Side-chain swaps in a nanobody against a DUF3791 domain-containing protein

The nanobody covers a surface built from helices and adjoining loops, where hydrophobic side chains lie among polar and acidic ones. That surface belongs to a DUF3791 domain-containing protein from Bacteroidales.

Target sequence: MNNETQFLIDSLVERLVVWTMEEFNLSLQEALSVVYNSQLYEKILDVETGLYYQSSRYNYNLLRREITLGKIA

Starting nanobody: QVQLQESGGGLVQPGGSLRLSCAASGGTSRKIIMSWVRQAPGEGREWVSSISPSDGSTFYADSVKGRFTIARDNVKNTLYLLMDSLKSDDTAVYYCAKSVATGGRVLPLHWGQGTQVTVSS

Structure prediction before any mutation:
């Protein structure tokens, strides 16, 4: 892993956390938990997906869909 | 922050019915998964039902399917759980929760004080 890839991932995660806090009215701790446990985050770390090169808005749209998916359980 | 207040619990006989209500303040309840969870004495919390924020799809645990109905009144900002054919195993404190899905699981983030449902033989 190189510093450029880590920087992209860190920057992306920061945006996801902030937007999740704002849209769902969550604390920082709650939003960190949501993002770091998400299936989206696992795919961002998987370089074969290419998601870490995609925009923050593109990734957030995927995350929002996961967060509001009611059919789980 | 968002406040959730459950009501409508009580003592009922087996086979009876109850309607639980959850008053939700704040504008985000229409944009988030709303769930009912319950906790029997000495047990962990058990997911009961959820309603999707987007299309209104409803989901139920197998233990309550066909007997319970979740509904949401967007005008009153109120979530309901209609409980029919109650059994002693349904005895629990019932919580209304704002929930999110993450990592393939529904995670309750905020819930109220709960309302006691007791089904006595």
């Amino acid at each position: 892993m190189n510093n450029e890839t880590q920087f992209l991932i860190d920057s992306l995660v920061e945006r996801l956390v902030v937007w999740t806090m704002e849209e769902f009215n969550l604390s920082l701790q709650e939003a960190l938990s949501v993002v770091y446990n998400s299936q989206l985050y696992e795919k961002i770390l998987d370089v074969e997906t290419g998601l870490y090169y995609q925009s923050s808005r593109y990734n957030y749209n995927l995350l929002r869909r996961e967060i509001t998916l009611g059919k789980i359980a | 922050q968002v406040q959730l207040q459950e009501s409508g619990g009580g003592l009922v006989q087996p086979g009876g019915s109850l309607r639980l209500s959850c008053a939700a303040s704040g504008g985000t309840s229409r944009k988030i998964i709303m769930s009912w969870v319950r906790q029997a004495p000495g047990e962990g919390r058990e997911w009961v039902s959820s309603i999707s924020p987007s299309d209104g799809s409803t989901f139920y645990a197998d233990s309550v399917k066909g007997r319970f109905t979740i509904a949401r009144d967007n005008v009153k900002n109120t979530l309901y759980l209609l409980m029919d054919s109650l059994k002693s195993d349904d005895t629990a404190v019932y919580y209304c929760a704002k929930s999110v899905a993450t990592g393939g699981r529904v995670l309750p983030l905020h819930w109220g004080q709960g309302t006691q449902v007791t089904v006595s033989s």

Every structure and outcome here is computed, and none has been confirmed by experiment. Residues are numbered sequentially along each chain, without an antibody numbering scheme. All swaps are in the binder, and each variant is compared with the baseline, the best design so far.

Q: What happens with K to Y at position 31 in CDR1 and P to T at position 53 in CDR2?

A: Predicted binding is much weaker. In the baseline, K31 only grazes target F24 and T68, while P53 rests against T68. The variant cannot be placed reliably on the target, and neither swap can be blamed alone.

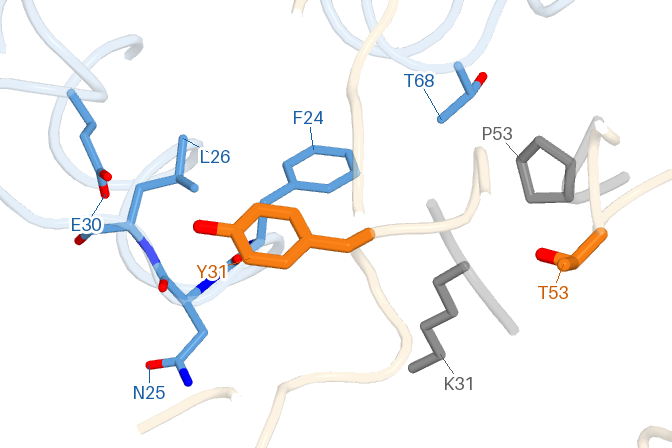
Positions 31 (K to Y) and 53 (P to T), overlaid on the baseline pose near target F24 and T68, with old side chains gray, new ones orange and target residues blue. Throughout, dashed lines are the polar contacts of just the one model drawn; the text follows the consensus of the predictions, so the two can differ.

Q: How does T to A at position 102 in CDR3 fare?

A: It is expected to hurt. T102 hydrogen-bonds to the backbone of target V34 and S38 and leans on V34. Alanine lacks the hydroxyl for those bonds, which may be why this variant has no dependable pose.

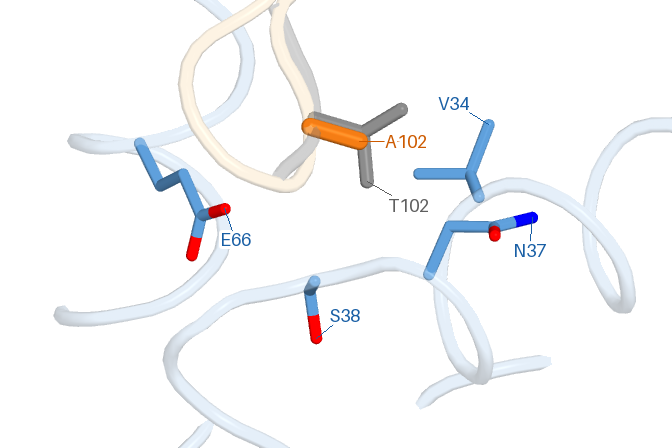
T to A at position 102, beside target V34, N37, S38 and E66.

Q: What about two CDR2 swaps, P to L at position 53 and F to Q at position 59?

A: Predicted binding weakens. P53 and F59 lie against target T68 and G70 respectively. Disturbing either contact could matter, but the new pose is too uncertain to tell.

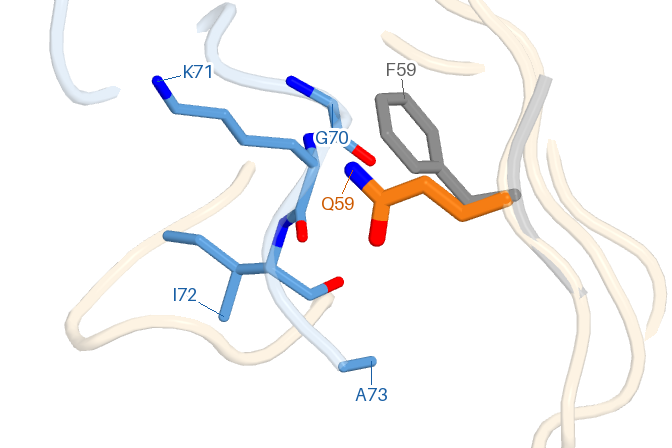
F to Q at position 59, overlaid on the baseline pose near target G70 to A73.

Q: Within CDR3, what follows from V to F at position 100 and R to L at position 105?

A: The pair is expected to hurt. V100 touches target I67, and phenylalanine also reaches V34, N37, S38 and E66. Position 105 makes no lasting contact either way. The pose shifts, adding packing elsewhere but breaking hydrogen bonds from binder A101 and T102 to the target backbone. The extra contacts apparently fail to repay that loss.

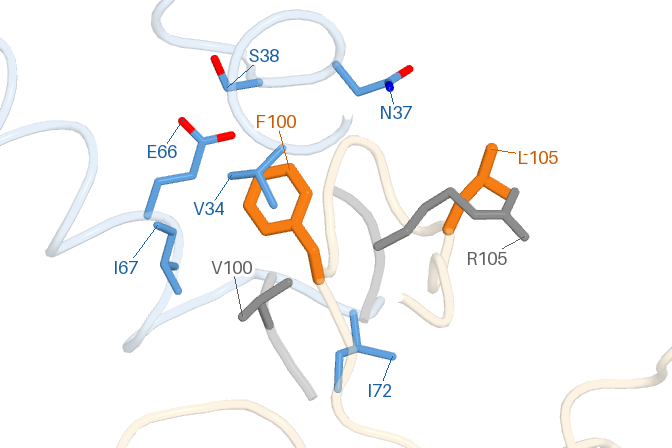
V to F at position 100 and R to L at position 105, near target V34, I67 and I72.

Q: What does L to G at position 109 in CDR3 do?

A: It makes predicted binding far weaker. L109 meets target L26, a hydrophobic pairing that glycine cannot supply. No reliable pose emerges, perhaps because that packing is lost or the loop becomes too flexible.

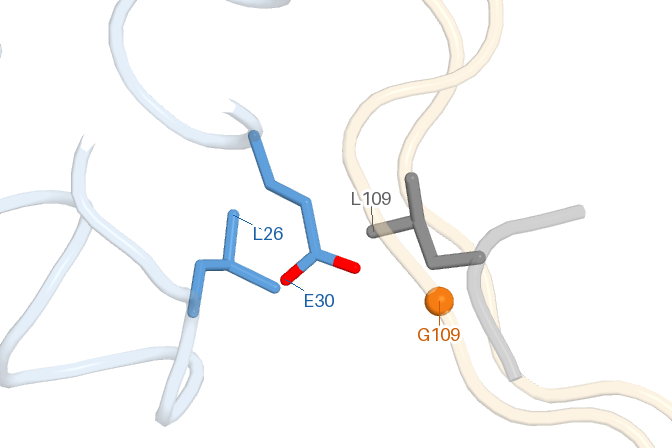
L to G at position 109, overlaid on the baseline pose beside target L26 and E30.

Q: And P to S at position 53, on its own?

A: Predicted binding is weaker. Proline sits against target T68, whereas serine holds no consistent contact. In this pose, proline's ring probably contributes packing or loop stiffness.

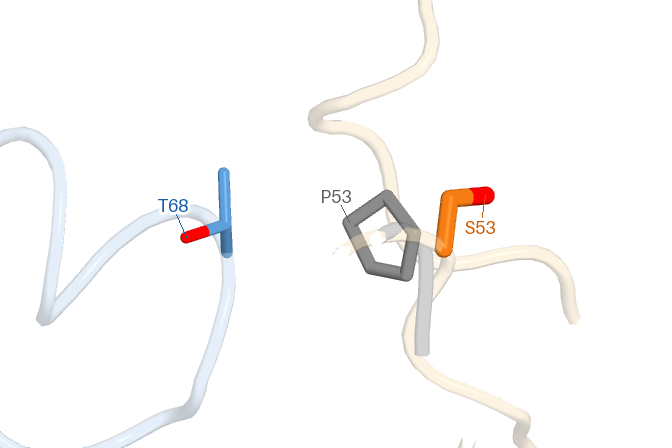
P to S at position 53, beside target T68.

Q: What comes of S to R at position 52 in CDR2?

A: Predicted binding is stronger, and this becomes the baseline. Serine only skims target T68 and G70, but arginine hydrogen-bonds to both backbones and lies against I72. Its length and hydrogen-bond donors seem to suit this junction of helix and loop. Elsewhere, binder K31 gains a salt bridge to target E23, while binder P53 and A101 let go of T68 and I67.

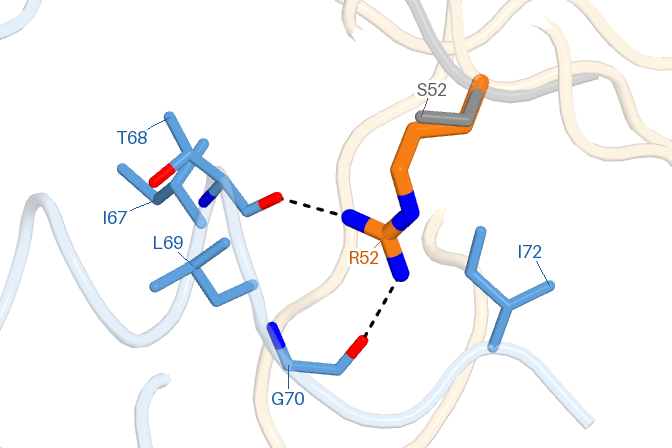
S to R at position 52, with the old binder overlaid on the new pose near target T68, G70 and I72.

Q: With R52 in place, how does T to A at position 102 fare?

A: Now it is expected to help, and it is kept. In this baseline, T102 touches target N37 and hydrogen-bonds to E66, without its earlier backbone bonds. Alanine makes only glancing contact, but binder A101 regains target I67 and binder G103 forms a backbone hydrogen bond with N37. The smaller residue probably lets its neighbors settle, so a swap's effect can depend on the surrounding design.

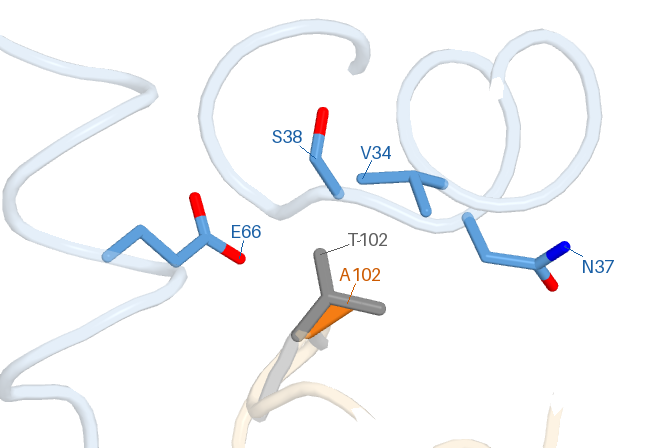
T to A at position 102, among target V34, N37, S38 and E66.

Q: What if A to T at position 102 comes with L to N at position 107, also in CDR3?

A: Predicted binding is much weaker. Threonine touches target V34, but the contacts just gained by binder A101 and G103 vanish. Asparagine also gives up leucine's contact with target N37. Threonine is already disfavored in this setting, though asparagine's share is unknown.

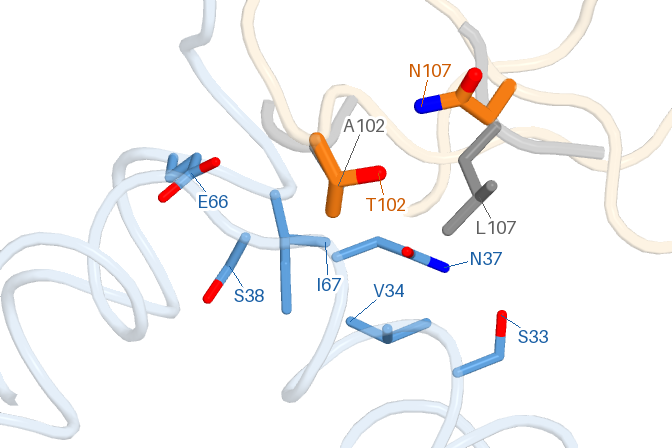
A to T at position 102 and L to N at position 107, near target V34, N37 and I67.

Q: How about R to Y at position 52?

A: This is expected to hurt badly. R52 bonds to the backbone of target T68 and G70 and lies along L69 and I72. A rigid ring with one hydroxyl probably cannot do the same, though there is no trustworthy pose to check.

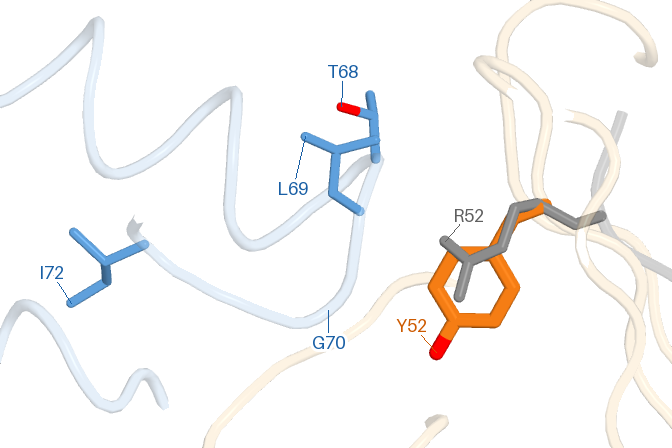
R to Y at position 52, beside target T68, L69, G70 and I72.

Q: What results from T to I at position 28 in CDR1 and P to L at position 53?

A: Predicted binding strengthens, and both swaps join the baseline. Neither position holds a contact before or after, and binder R52 even loosens its hold on target G70 and I72, so the contacts do not explain the gain. Proline may be dispensable now that it no longer rests on target T68.

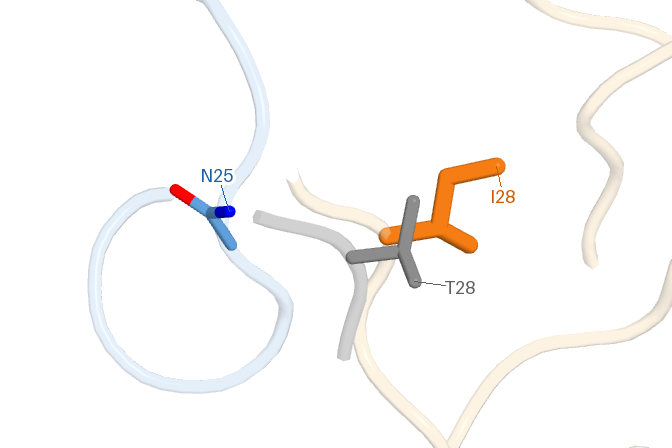
T to I at position 28, near target N25.

Q: In CDR3, what about G to L at position 103 with R to Y at position 105?

A: Together they are expected to hurt greatly. The G103 backbone hydrogen-bonds to target N37 and E66, while R105 only brushes the target. Leucine may crowd a turn that needs glycine, but the pose is unresolved and tyrosine could also contribute.

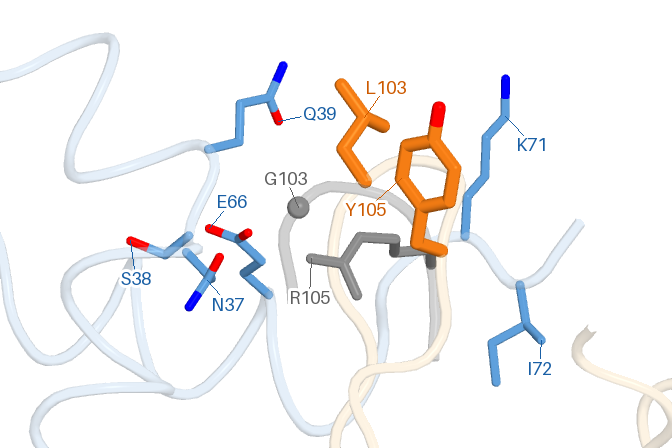
G to L at position 103 and R to Y at position 105, near target N37, E66 and K71.

Q: How do K to R at position 98 and V to L at position 106, both in CDR3, compare with the baseline?

A: Predicted binding is weaker. Arginine keeps the salt bridge to target E30, and leucine stays against I72 while adding a backbone hydrogen bond. However, binder I33 and framework residue W47 both lose I72, suggesting that the longer leucine may displace them.

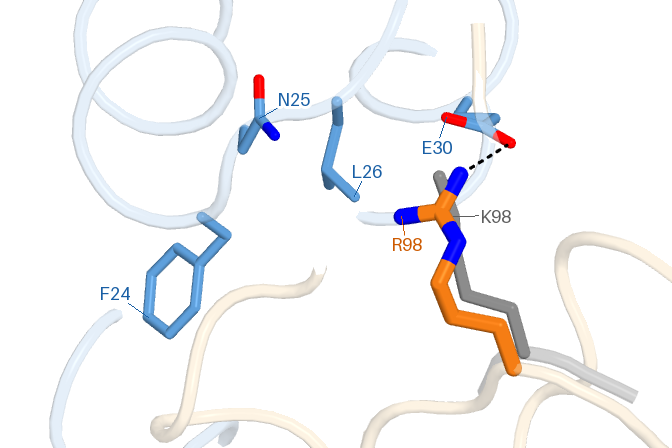
K to R at position 98, near target L26 and E30.

Q: What is the effect of A to R at position 101 and V to P at position 106 in that loop?

A: Predicted binding is far weaker. A101 fits against target I67 and G70, but arginine retains only G70. Proline drops valine's contact with target I72, which binder I33 and W47 also lose, and W47 leaves A73 too. The pair seems to dismantle a hydrophobic cluster.

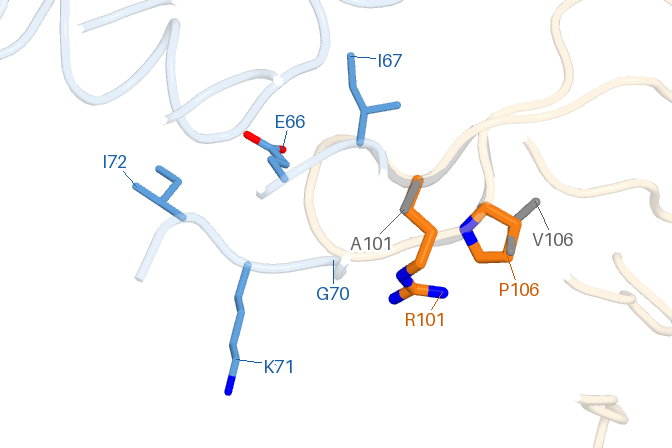
A to R at position 101 and V to P at position 106, near target I67, G70 and I72.

Q: And A to M at position 101 alone?

A: It is expected to hurt. Methionine keeps target I67 and G70 and extends to K71 and I72, but binder V106 loses I72. The longer side chain appears to compete with a neighbor for the same surface.

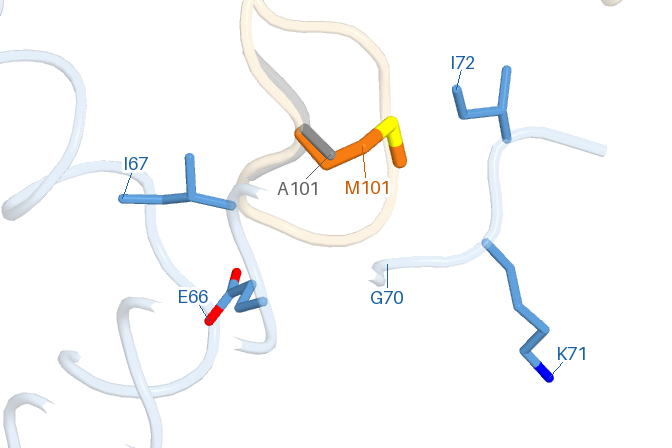
A to M at position 101, beside target I67, G70, K71 and I72.

Q: What does K to E at position 98 do?

A: It weakens predicted binding. The salt bridge to target E30 disappears, and glutamate finds no stable partner, plausibly because like charges repel. Gains elsewhere, including a hydrogen bond from binder Q1 to E30, do not compensate.

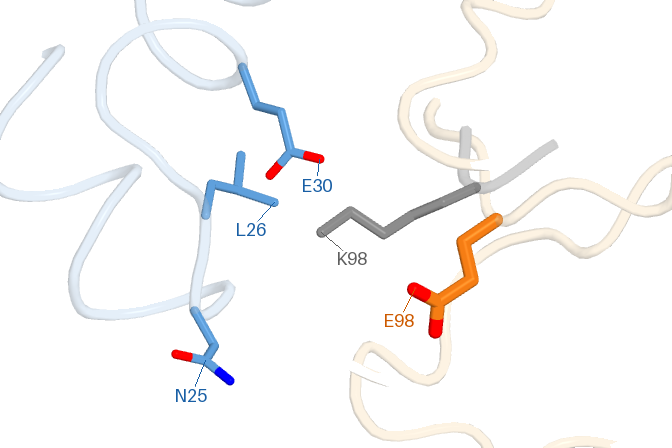
K to E at position 98, near target N25, L26 and E30.

Q: How does G to Y at position 104 in CDR3 turn out?

A: The swap is expected to hurt. Glycine hardly meets the target, while tyrosine settles against target Q39. Binder G103, however, loses its backbone hydrogen bond with target N37, so fitting the ring probably distorts the turn.

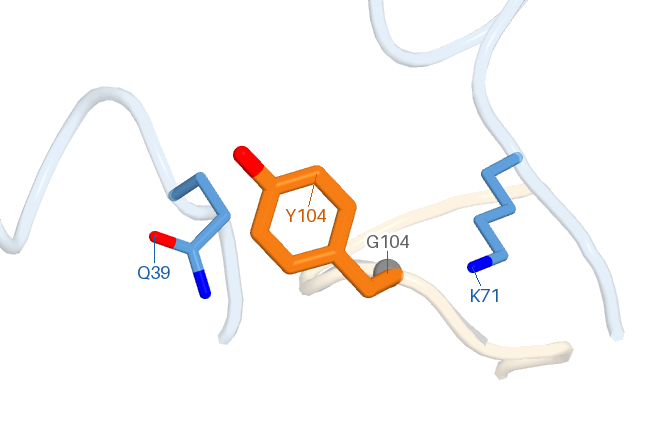
G to Y at position 104, beside target Q39 and K71.

Q: What happens with S to W at position 29 in CDR1 and R to M at position 52?

A: Predicted binding is much weaker. S29 sits against target F24, and R52 by now only grazes T68, G70 and I72. Tryptophan may be too bulky, or arginine's polar tip may still matter, but no reliable pose is available to suggest which.

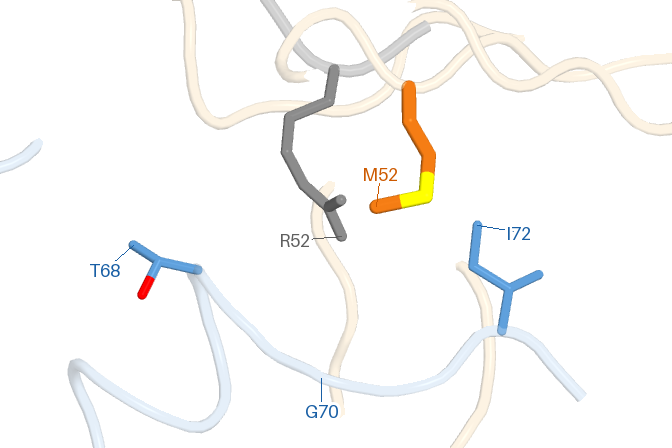
R to M at position 52, near target T68, G70 and I72.

The best design overall carries T to I at position 28, S to R at position 52, P to L at position 53 and T to A at position 102. Its predicted binding is far stronger than the starting nanobody's, and its interface is modelled with confidence.

Final nanobody: QVQLQESGGGLVQPGGSLRLSCAASGGISRKIIMSWVRQAPGEGREWVSSIRLSDGSTFYADSVKGRFTIARDNVKNTLYLLMDSLKSDDTAVYYCAKSVAAGGRVLPLHWGQGTQVTVSS

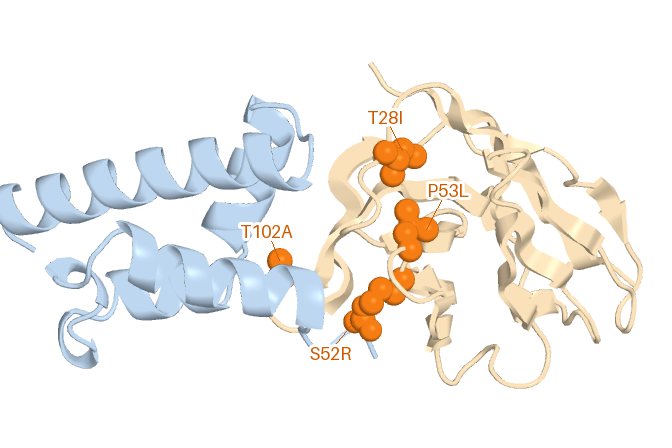
The whole final complex, with the target pale blue, the binder pale orange and side chains that differ from the start as orange spheres.

Against this target, the predictions favor hydrophobic side chains of the right size. Binder I33, W47, F59 and V106 gather around target I72. Binder V100 and a small A101 cover target I67, binder L107 and L109 cover V34, and L109 also reaches L26. In CDR1, S29, K31 and I32 meet target F24. Positive charges complete the interface, with binder K31 and K98 pairing with target E23 and E30.

The predictions also favor arginine at position 52 and, once it is present, alanine at 102, with glycines at 103 and 104 and backbone bonds from G103 to target N37 and E66. Binder I28 and L53 are favored as a pair, for no evident structural reason. They disfavor added bulk at positions 100 to 104, an acid at 98, glycine at 109, and swaps that win new contacts at the cost of backbone hydrogen bonds or the shared packing around target I72.